# Mutations at an antibody Fv interface with valyl-tRNA synthetase

The target is valyl-tRNA synthetase from Betaproteobacteria.

Target sequence: MTRRAAIILGALLPSLALAHGHPGTIDPASPDAWQYRLCGEMATVAIQALHDRDRGRPMKAYPDNGGPAAAIANAIARRVFEEPQISSPKKAETFGRGYCMERLQKQD

Starting Fv (VH and VL, each numbered sequentially): VH: EVQLAESGGGLVQPGGSLRLSCAASGFTLRYFNMHWVRQVTGNGLEWVSTILYDGDKSYSDSVKGRFTVSRENAKNALFLQINGLRAGDTAVYYCARFSEVPEPGSFLWGRGTLVTVSS VL: DIQMTQSPSSLSASLGDRVTITCRASQTIGYNLNWYQQKPGKAPKLLIYGASKLHIGVPSRFSGSGSGTDFTLTISSLQPEDFATYYCQQNESLSYYTFGQGTRLEIK

Predicted complex (target, then binder):
Amino acid sequence: MTRRAAIILGALLPSLALAHGHPGTIDPASPDAWQYRLCGEMATVAIQALHDRDRGRPMKAYPDNGGPAAAIANAIARRVFEEPQISSPKKAETFGRGYCMERLQKQD
Amino acid sequence: EVQLAESGGGLVQPGGSLRLSCAASGFTLRYFNMHWVRQVTGNGLEWVSTILYDGDKSYSDSVKGRFTVSRENAKNALFLQINGLRAGDTAVYYCARFSEVPEPGSFLWGRGTLVTVSS
Amino acid sequence: DIQMTQSPSSLSASLGDRVTITCRASQTIGYNLNWYQQKPGKAPKLLIYGASKLHIGVPSRFSGSGSGTDFTLTISSLQPEDFATYYCQQNESLSYYTFGQGTRLEIK
């Protein structure tokens, strides 16, 4: 239990667990497969923020590394902390993935 | 722009079937949870069915066993097969994309397609 | 199954009036409640999400309150464009939704 929080410190994402538990089939040759993979990582950010919020832990900050991932992750974490209707891991996942996909598709 | 457009409604006899379609434009449908909602003329809204981005499906009790939701990613389209139709199924059928936290454009409804079950 | 009961079923009011519409859930739904406005021949329009959060572009005369089982939509000063039917919707889980039966708001 307590070691999970230490793993998250300073890292962009502890998200490899979601990558290992692939939700459904995506054609890797698809032009948007990279977006789906990134937004799967963002779904993990949302789930982690939910757990931190519900356990009274502080919101994790994701350091700016010059790309869009940190900004998206920080926005997702902030919204989960602000939005009590995000009340389950599946709702958090749906929010994080959807927010990410919308942001990436609007930037094209 | 982001849009949804339903089609496939029409007049059908009791016990009959229709296949409703919902074409999405401006976004890739398979990455989002998608829903069907219906409205009887002069009456309220009724949730019908959901397909999650990962393929999980759910149905209201009023349509279980008769309706099947699906999507076809190559066509960027959502479908609802509606079988064993009854008078109570007469309604305008909307497809929709809902969000847990709405951003601009994240809540979408189509214009609807009318299904009339003749008596 | 979660049932949503709106009150009243219809309401007559004059321009400038303050009106309230209530929605009761048959079991707790936390903050998982949306309010929609629908005009004849049009799809519903989201007004309020998360029980009390104003959707972007919605006038500030609309407000929502409540949590758990009892919820209220308030319009502080009716305008001509506010005469419509209003629906609450619970979204506590991703696999099951319920709408209230609607409240028709008419000009007096």

All structures here are computed, so every effect on binding is a prediction rather than a measurement.

## The surface around target K90 and K91

Under VH E100->D and VL I29->V, predicted affinity moves upward. In CDR-H3, the shorter aspartate keeps the salt bridge to target K91 and the backbone hydrogen bond to Q85, but leaves F95. VL position 29 makes no steady contact in either form. VL N32 and VL E92 gain hydrogen bonds to the target's Q85 backbone and S87, respectively, while VH Y53 loses one to target R97. The shorter acid may let VL settle closer, although neither mutation is isolated. This candidate becomes the reference.

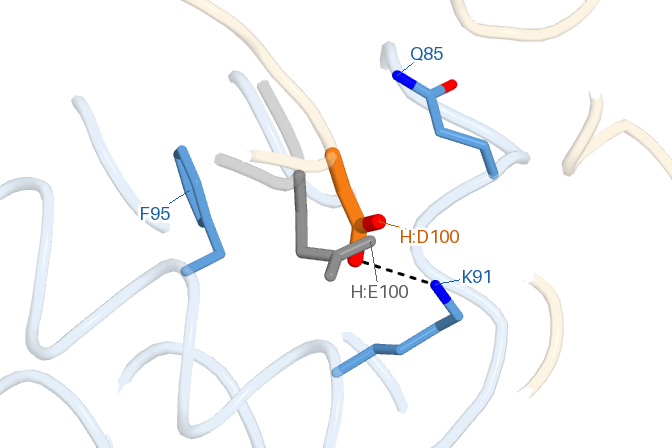
VH E100->D with target Q85, K91 and F95, showing the old side chain in gray, the new one in orange and target residues in blue. The close-ups each come from a single predicted structure, whose polar contacts are dashed; the description keeps to bonds found in a majority of the models.

The next candidate carries VL G50->L and VL L94->Q, and the computed verdict is strongly destabilizing for binding. In the reference, the glycine grazes target Q85 and the leucine rests on K90 and K91. The candidate cannot be placed reliably, so crowding near Q85 and poorer packing on the lysine stems remain conjectures.

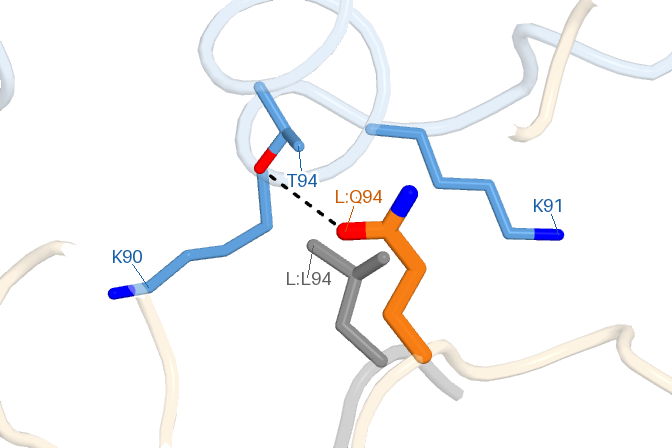
VL L94->Q with target K90, K91 and T94.

## The VH loops along the target helix

With VH R30->L, F32->Y and V101->N, the modelled grip on the target is far looser than before. The leucine retains contact with target I26, while the tyrosine trades G98 and E102 for M101 and a hydrogen bond to Q105. The asparagine abandons the valine's site on target E83, I86 and F95 to bond with E102. Vacating that largely nonpolar patch is one plausible cost.

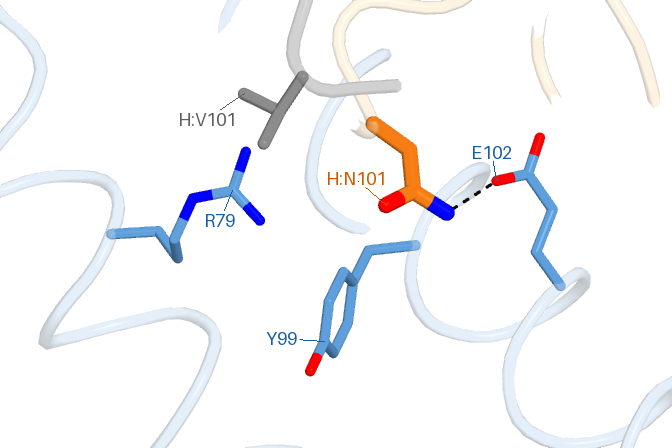
VH V101->N with target R79, Y99 and E102, the old binder laid onto the new pose.

As for VH L52->Q with Y53->L, predicted binding suffers. In CDR-H2, the glutamine forms a hydrogen bond to target K90, which its predecessor only brushed. The new leucine still lies against target R97 but loses the tyrosine's packing and hydrogen bond with E93, and VH N33 loses its bond to target T94. The added bond apparently does not compensate.

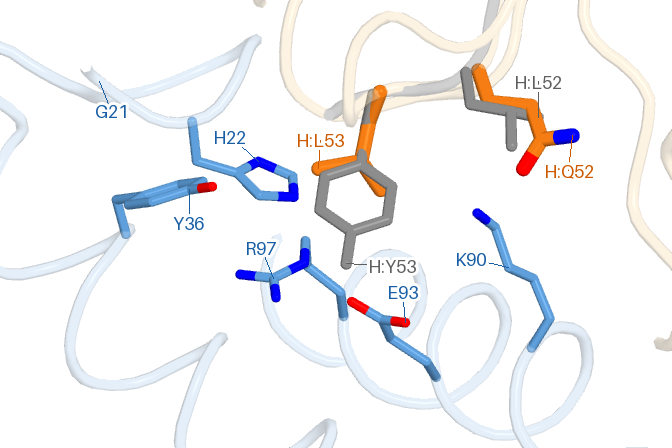
VH Y53->L and L52->Q with target K90, E93 and R97.

If VH R30->N, VH Y53->L and VL N91->E are applied, binding is expected to fall sharply. Contact with target I26 thins, and the bond to E93 is again missing. VL E91 keeps the backbone hydrogen bond to target K91, but VH D100 loses both its salt bridge to that lysine and its bond to target Q85. A second acid may disturb this site, despite a new salt bridge from VH D56 to target K90.

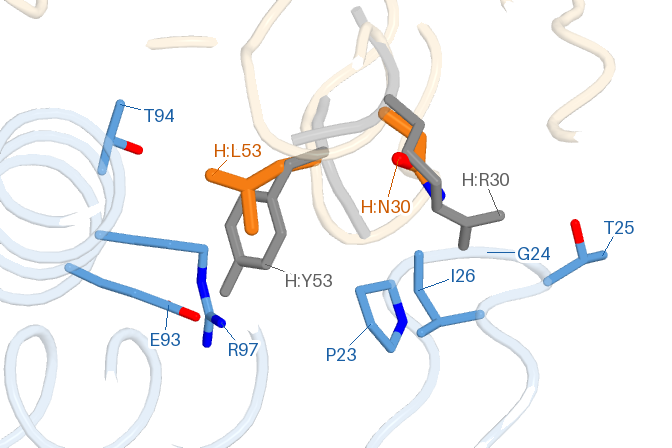
VH Y53->L and R30->N with target I26, E93 and R97.

The complex bearing VH Y53->F, VH D100->M and VL L94->R is predicted to be much looser than the reference. No dependable pose emerges. Chemically, the mutations remove the hydroxyl available to target E93 and the acid paired with K91, and put a positive charge beside two target lysines. Any of these could contribute.

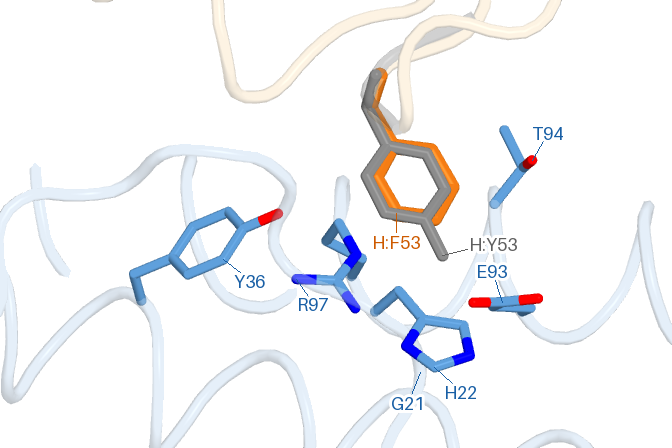
VH Y53->F with target E93, T94 and R97, the candidate laid onto the reference pose.

Under VH N33->R, R97->L and P104->A, computed affinity moves steeply downward. In the reference, these positions respectively bond to target T94, pair with E102 and skim K106. The candidate's placement is uncertain, so a lost charge pair and a poorly accommodated arginine are only possible causes.

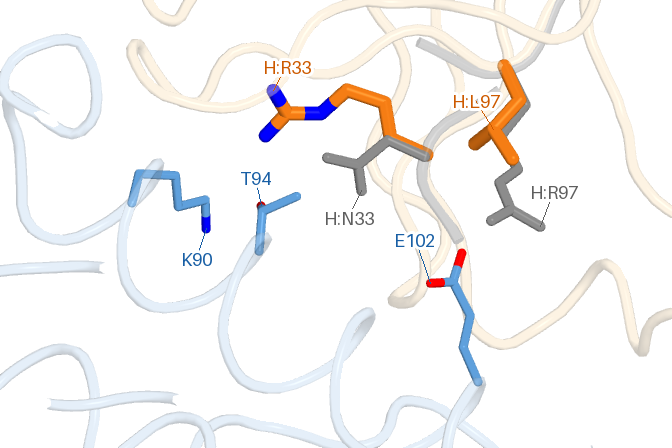
VH N33->R and R97->L with target K90, T94 and E102, the candidate laid onto the reference pose.

## The target's E83 to S87 loop and its surroundings

For VH S106->T with VL N32->D, the prediction is a large destabilization of binding. The threonine loses the serine's faint contact with target E102. In CDR-L1, the asparagine bonded to target Q85, S87 and K91, whereas the aspartate only forms a salt bridge with K91. VH D100 again loses its own bridge, suggesting that neighboring acids compete for this lysine. Aspartate also lacks the amide's hydrogen-bond donor.

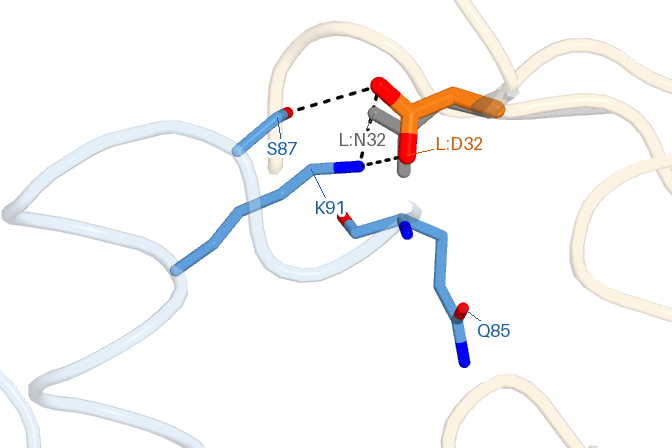
VL N32->D with target Q85, S87 and K91.

The candidate with VH Y31->L and VL K53->P has a much weaker predicted grip. The leucine keeps target M101 and makes a backbone bond to R97, but gives up the ring's contacts with I26, D32 and Y36. In CDR-L2, proline forfeits the lysine's salt bridge to target E83 and hydrogen bond to the E82 backbone. Two separate patches lose contacts together, so their shares are unresolved.

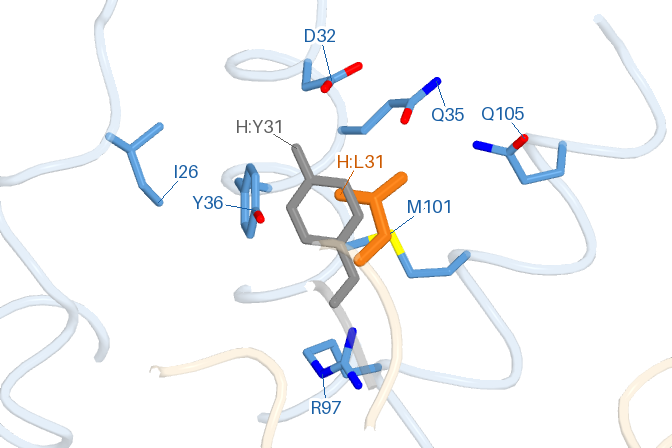
VH Y31->L with target I26, D32, Y36, R97 and M101.

In the case of VH E103->Y and VL E92->W, modelled binding suffers badly. The glutamates supplied a salt bridge to target R79 and a hydrogen bond to S87, respectively. Bulky neutral rings may fit these polar sites poorly, but there is no trustworthy pose to confirm it.

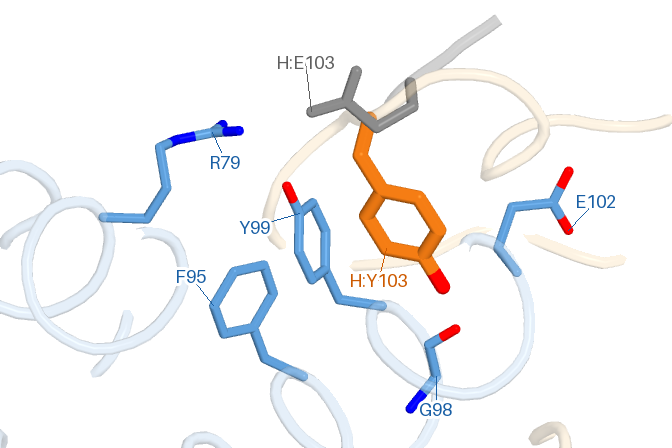
VH E103->Y with target R79, F95 and Y99.

## The interface rim and the CDR3 loops

If VH D56->S and F107->H are introduced, binding is predicted to go up. Neither position touches the target steadily before or after, and VL E92 loses its hydrogen bond to target S87. The contacts do not explain the gain. Both mutations are carried into the new reference.

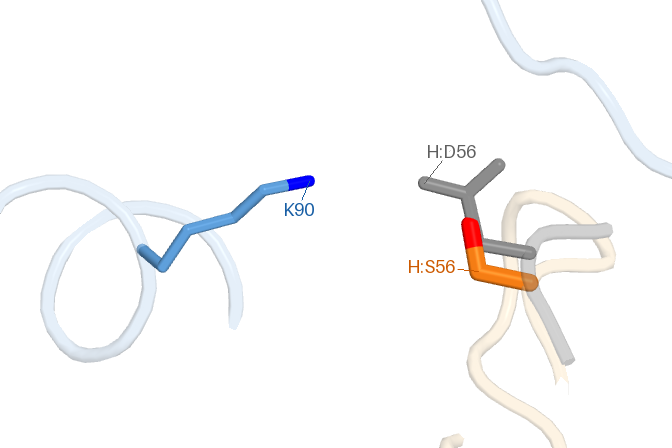
VH D56->S with target K90.

The complex formed with VH F32->D and P104->L is expected to be looser than the reference. The aspartate loses the ring's packing on target G98 and E102, while the leucine reaches Y99 and E102 where proline only skimmed K106. The pose shifts, and VH Y31 loses its bond to target D32 and its packing on M101. Extra CDR-H3 contact seems not to offset the disruption of CDR-H1.

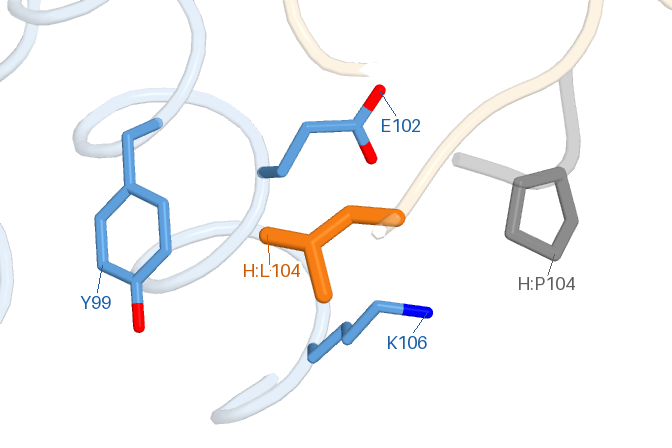
VH P104->L with target Y99, E102 and K106, the old binder laid onto the new pose.

Under VH S106->T, VL N91->T and VL E92->L, predicted affinity rises, and the candidate becomes the reference. VH T106 now sits against target E102, VL T91 preserves the backbone bond to target K91, and VL L92 remains marginal to the interface. VH Y31 and VH F32 add packing on target Q105 and M101, respectively. Closer packing along the helix may outweigh lost hydrogen bonds to target T94 and the Q85 backbone. VH S106->T also appeared in the earlier candidate with VL N32->D, so it does not guarantee a gain.

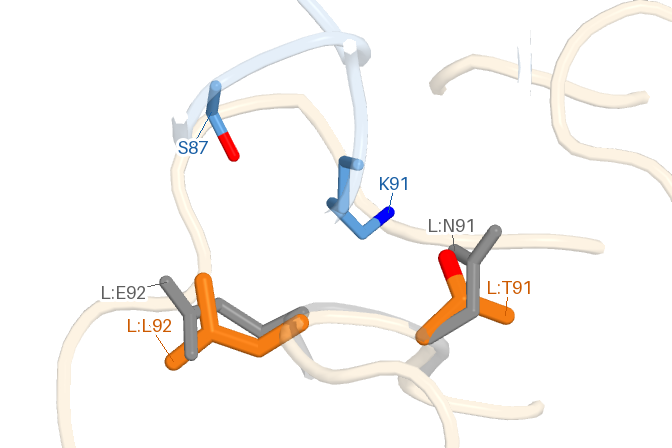
VL N91->T and E92->L with target S87 and K91.

## Binder tyrosines and their neighbors

For VH Y31->A with D100->E, the computed verdict is roughly neutral for binding, and the reference stands. Alanine keeps the backbone bond to target R97 and packing on M101, but loses D32, Y36 and Q105. Glutamate retains the aspartate's polar contacts and adds packing on target K91 and F95. Either both mutations matter little or their effects cancel.

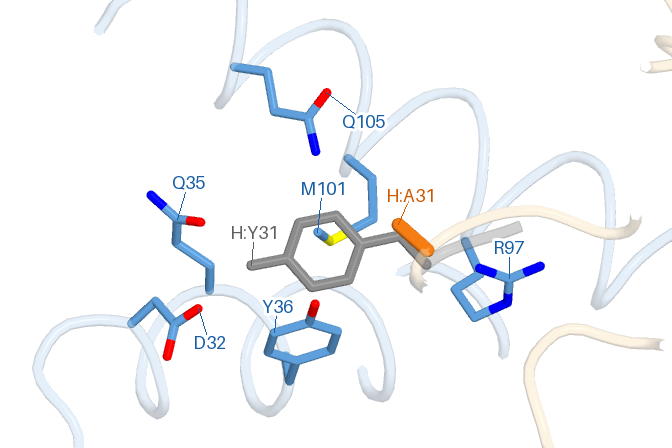
VH Y31->A with target D32, Y36, R97, M101 and Q105.

With VH N33->Y and Y53->L, the predicted grip is far looser than before. The new tyrosine lies against target T94, which asparagine only grazed. The leucine, however, loses the bond to target E93 and merely brushes R97 and H22 to G24. CDR-H1 also loses some packing on target M101 and Q105, perhaps because the added ring displaces it.

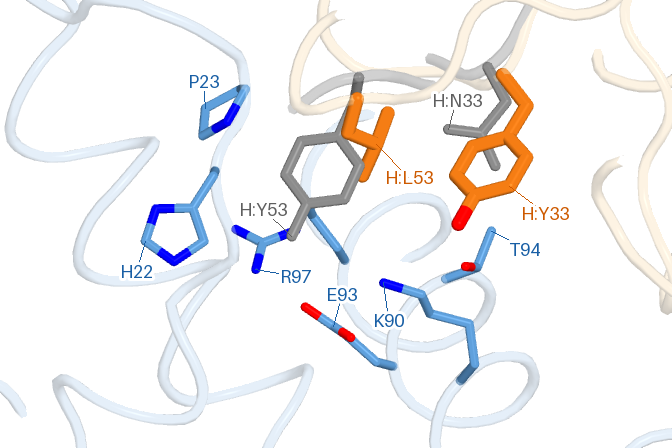
VH Y53->L and N33->Y with target H22, P23, E93, T94 and R97.

Turning to VL Y49->P with G50->S, computed binding suffers greatly. The serine makes fuller contact with target Q85, while the framework tyrosine's light contacts with R79, E83 and Q85 disappear. VL K53 loses its bond to the target E82 backbone, and VH E103 its salt bridge to target R103. Proline may distort the backbone leading into CDR-L2.

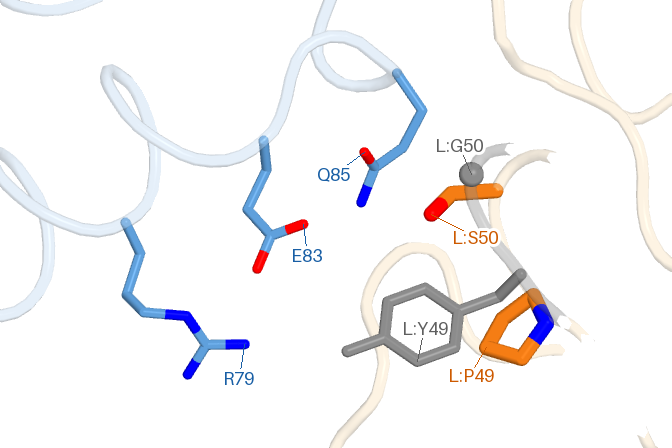
VL G50->S and Y49->P with target R79, E83 and Q85.

## The whole interface

The best design carries VH D56->S, E100->D, S106->T and F107->H, together with VL I29->V, N91->T and E92->L. It is predicted to bind far better than the starting Fv, and its interface is modelled with confidence.

Final Fv: VH: EVQLAESGGGLVQPGGSLRLSCAASGFTLRYFNMHWVRQVTGNGLEWVSTILYDGSKSYSDSVKGRFTVSRENAKNALFLQINGLRAGDTAVYYCARFSDVPEPGTHLWGRGTLVTVSS VL: DIQMTQSPSSLSASLGDRVTITCRASQTVGYNLNWYQQKPGKAPKLLIYGASKLHIGVPSRFSGSGSGTDFTLTISSLQPEDFATYYCQQTLSLSYYTFGQGTRLEIK

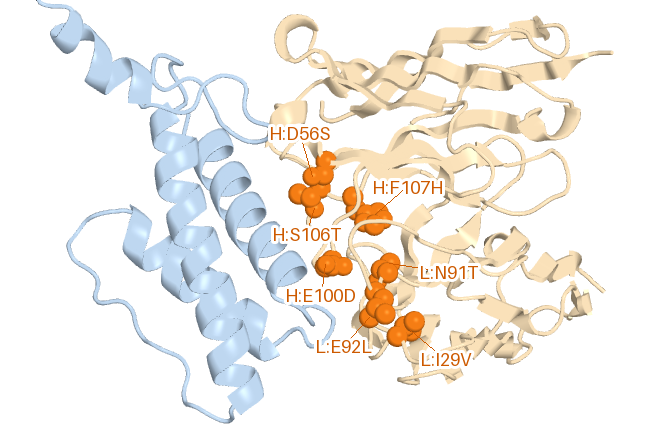
The final complex, with the target in pale blue, the binder in pale orange and side chains that differ from the start as orange spheres.

The predictions favor a binder that meets target K91 with one acid, at VH 100, supported by a neutral amide at VL 32 and the backbone of VL 91. Further charge pairs join VH R30 to target D32, VH R97 to target E102, VH E103 to target R79 and R103, and VL K53 to target E83. Nonpolar side chains suit VH 32, VH 101 and VL 94. Tyrosine at VH 53 offers target E93 a hydrogen bond and target R97 a ring, while VL Y31 covers target P84 and Q85.

The predictions disfavor added acids at VL 32 or 91, leucine at VH 53, proline at VL 49 or 53, and polar replacements at the nonpolar positions. Because every candidate combines mutations, these preferences remain inferences.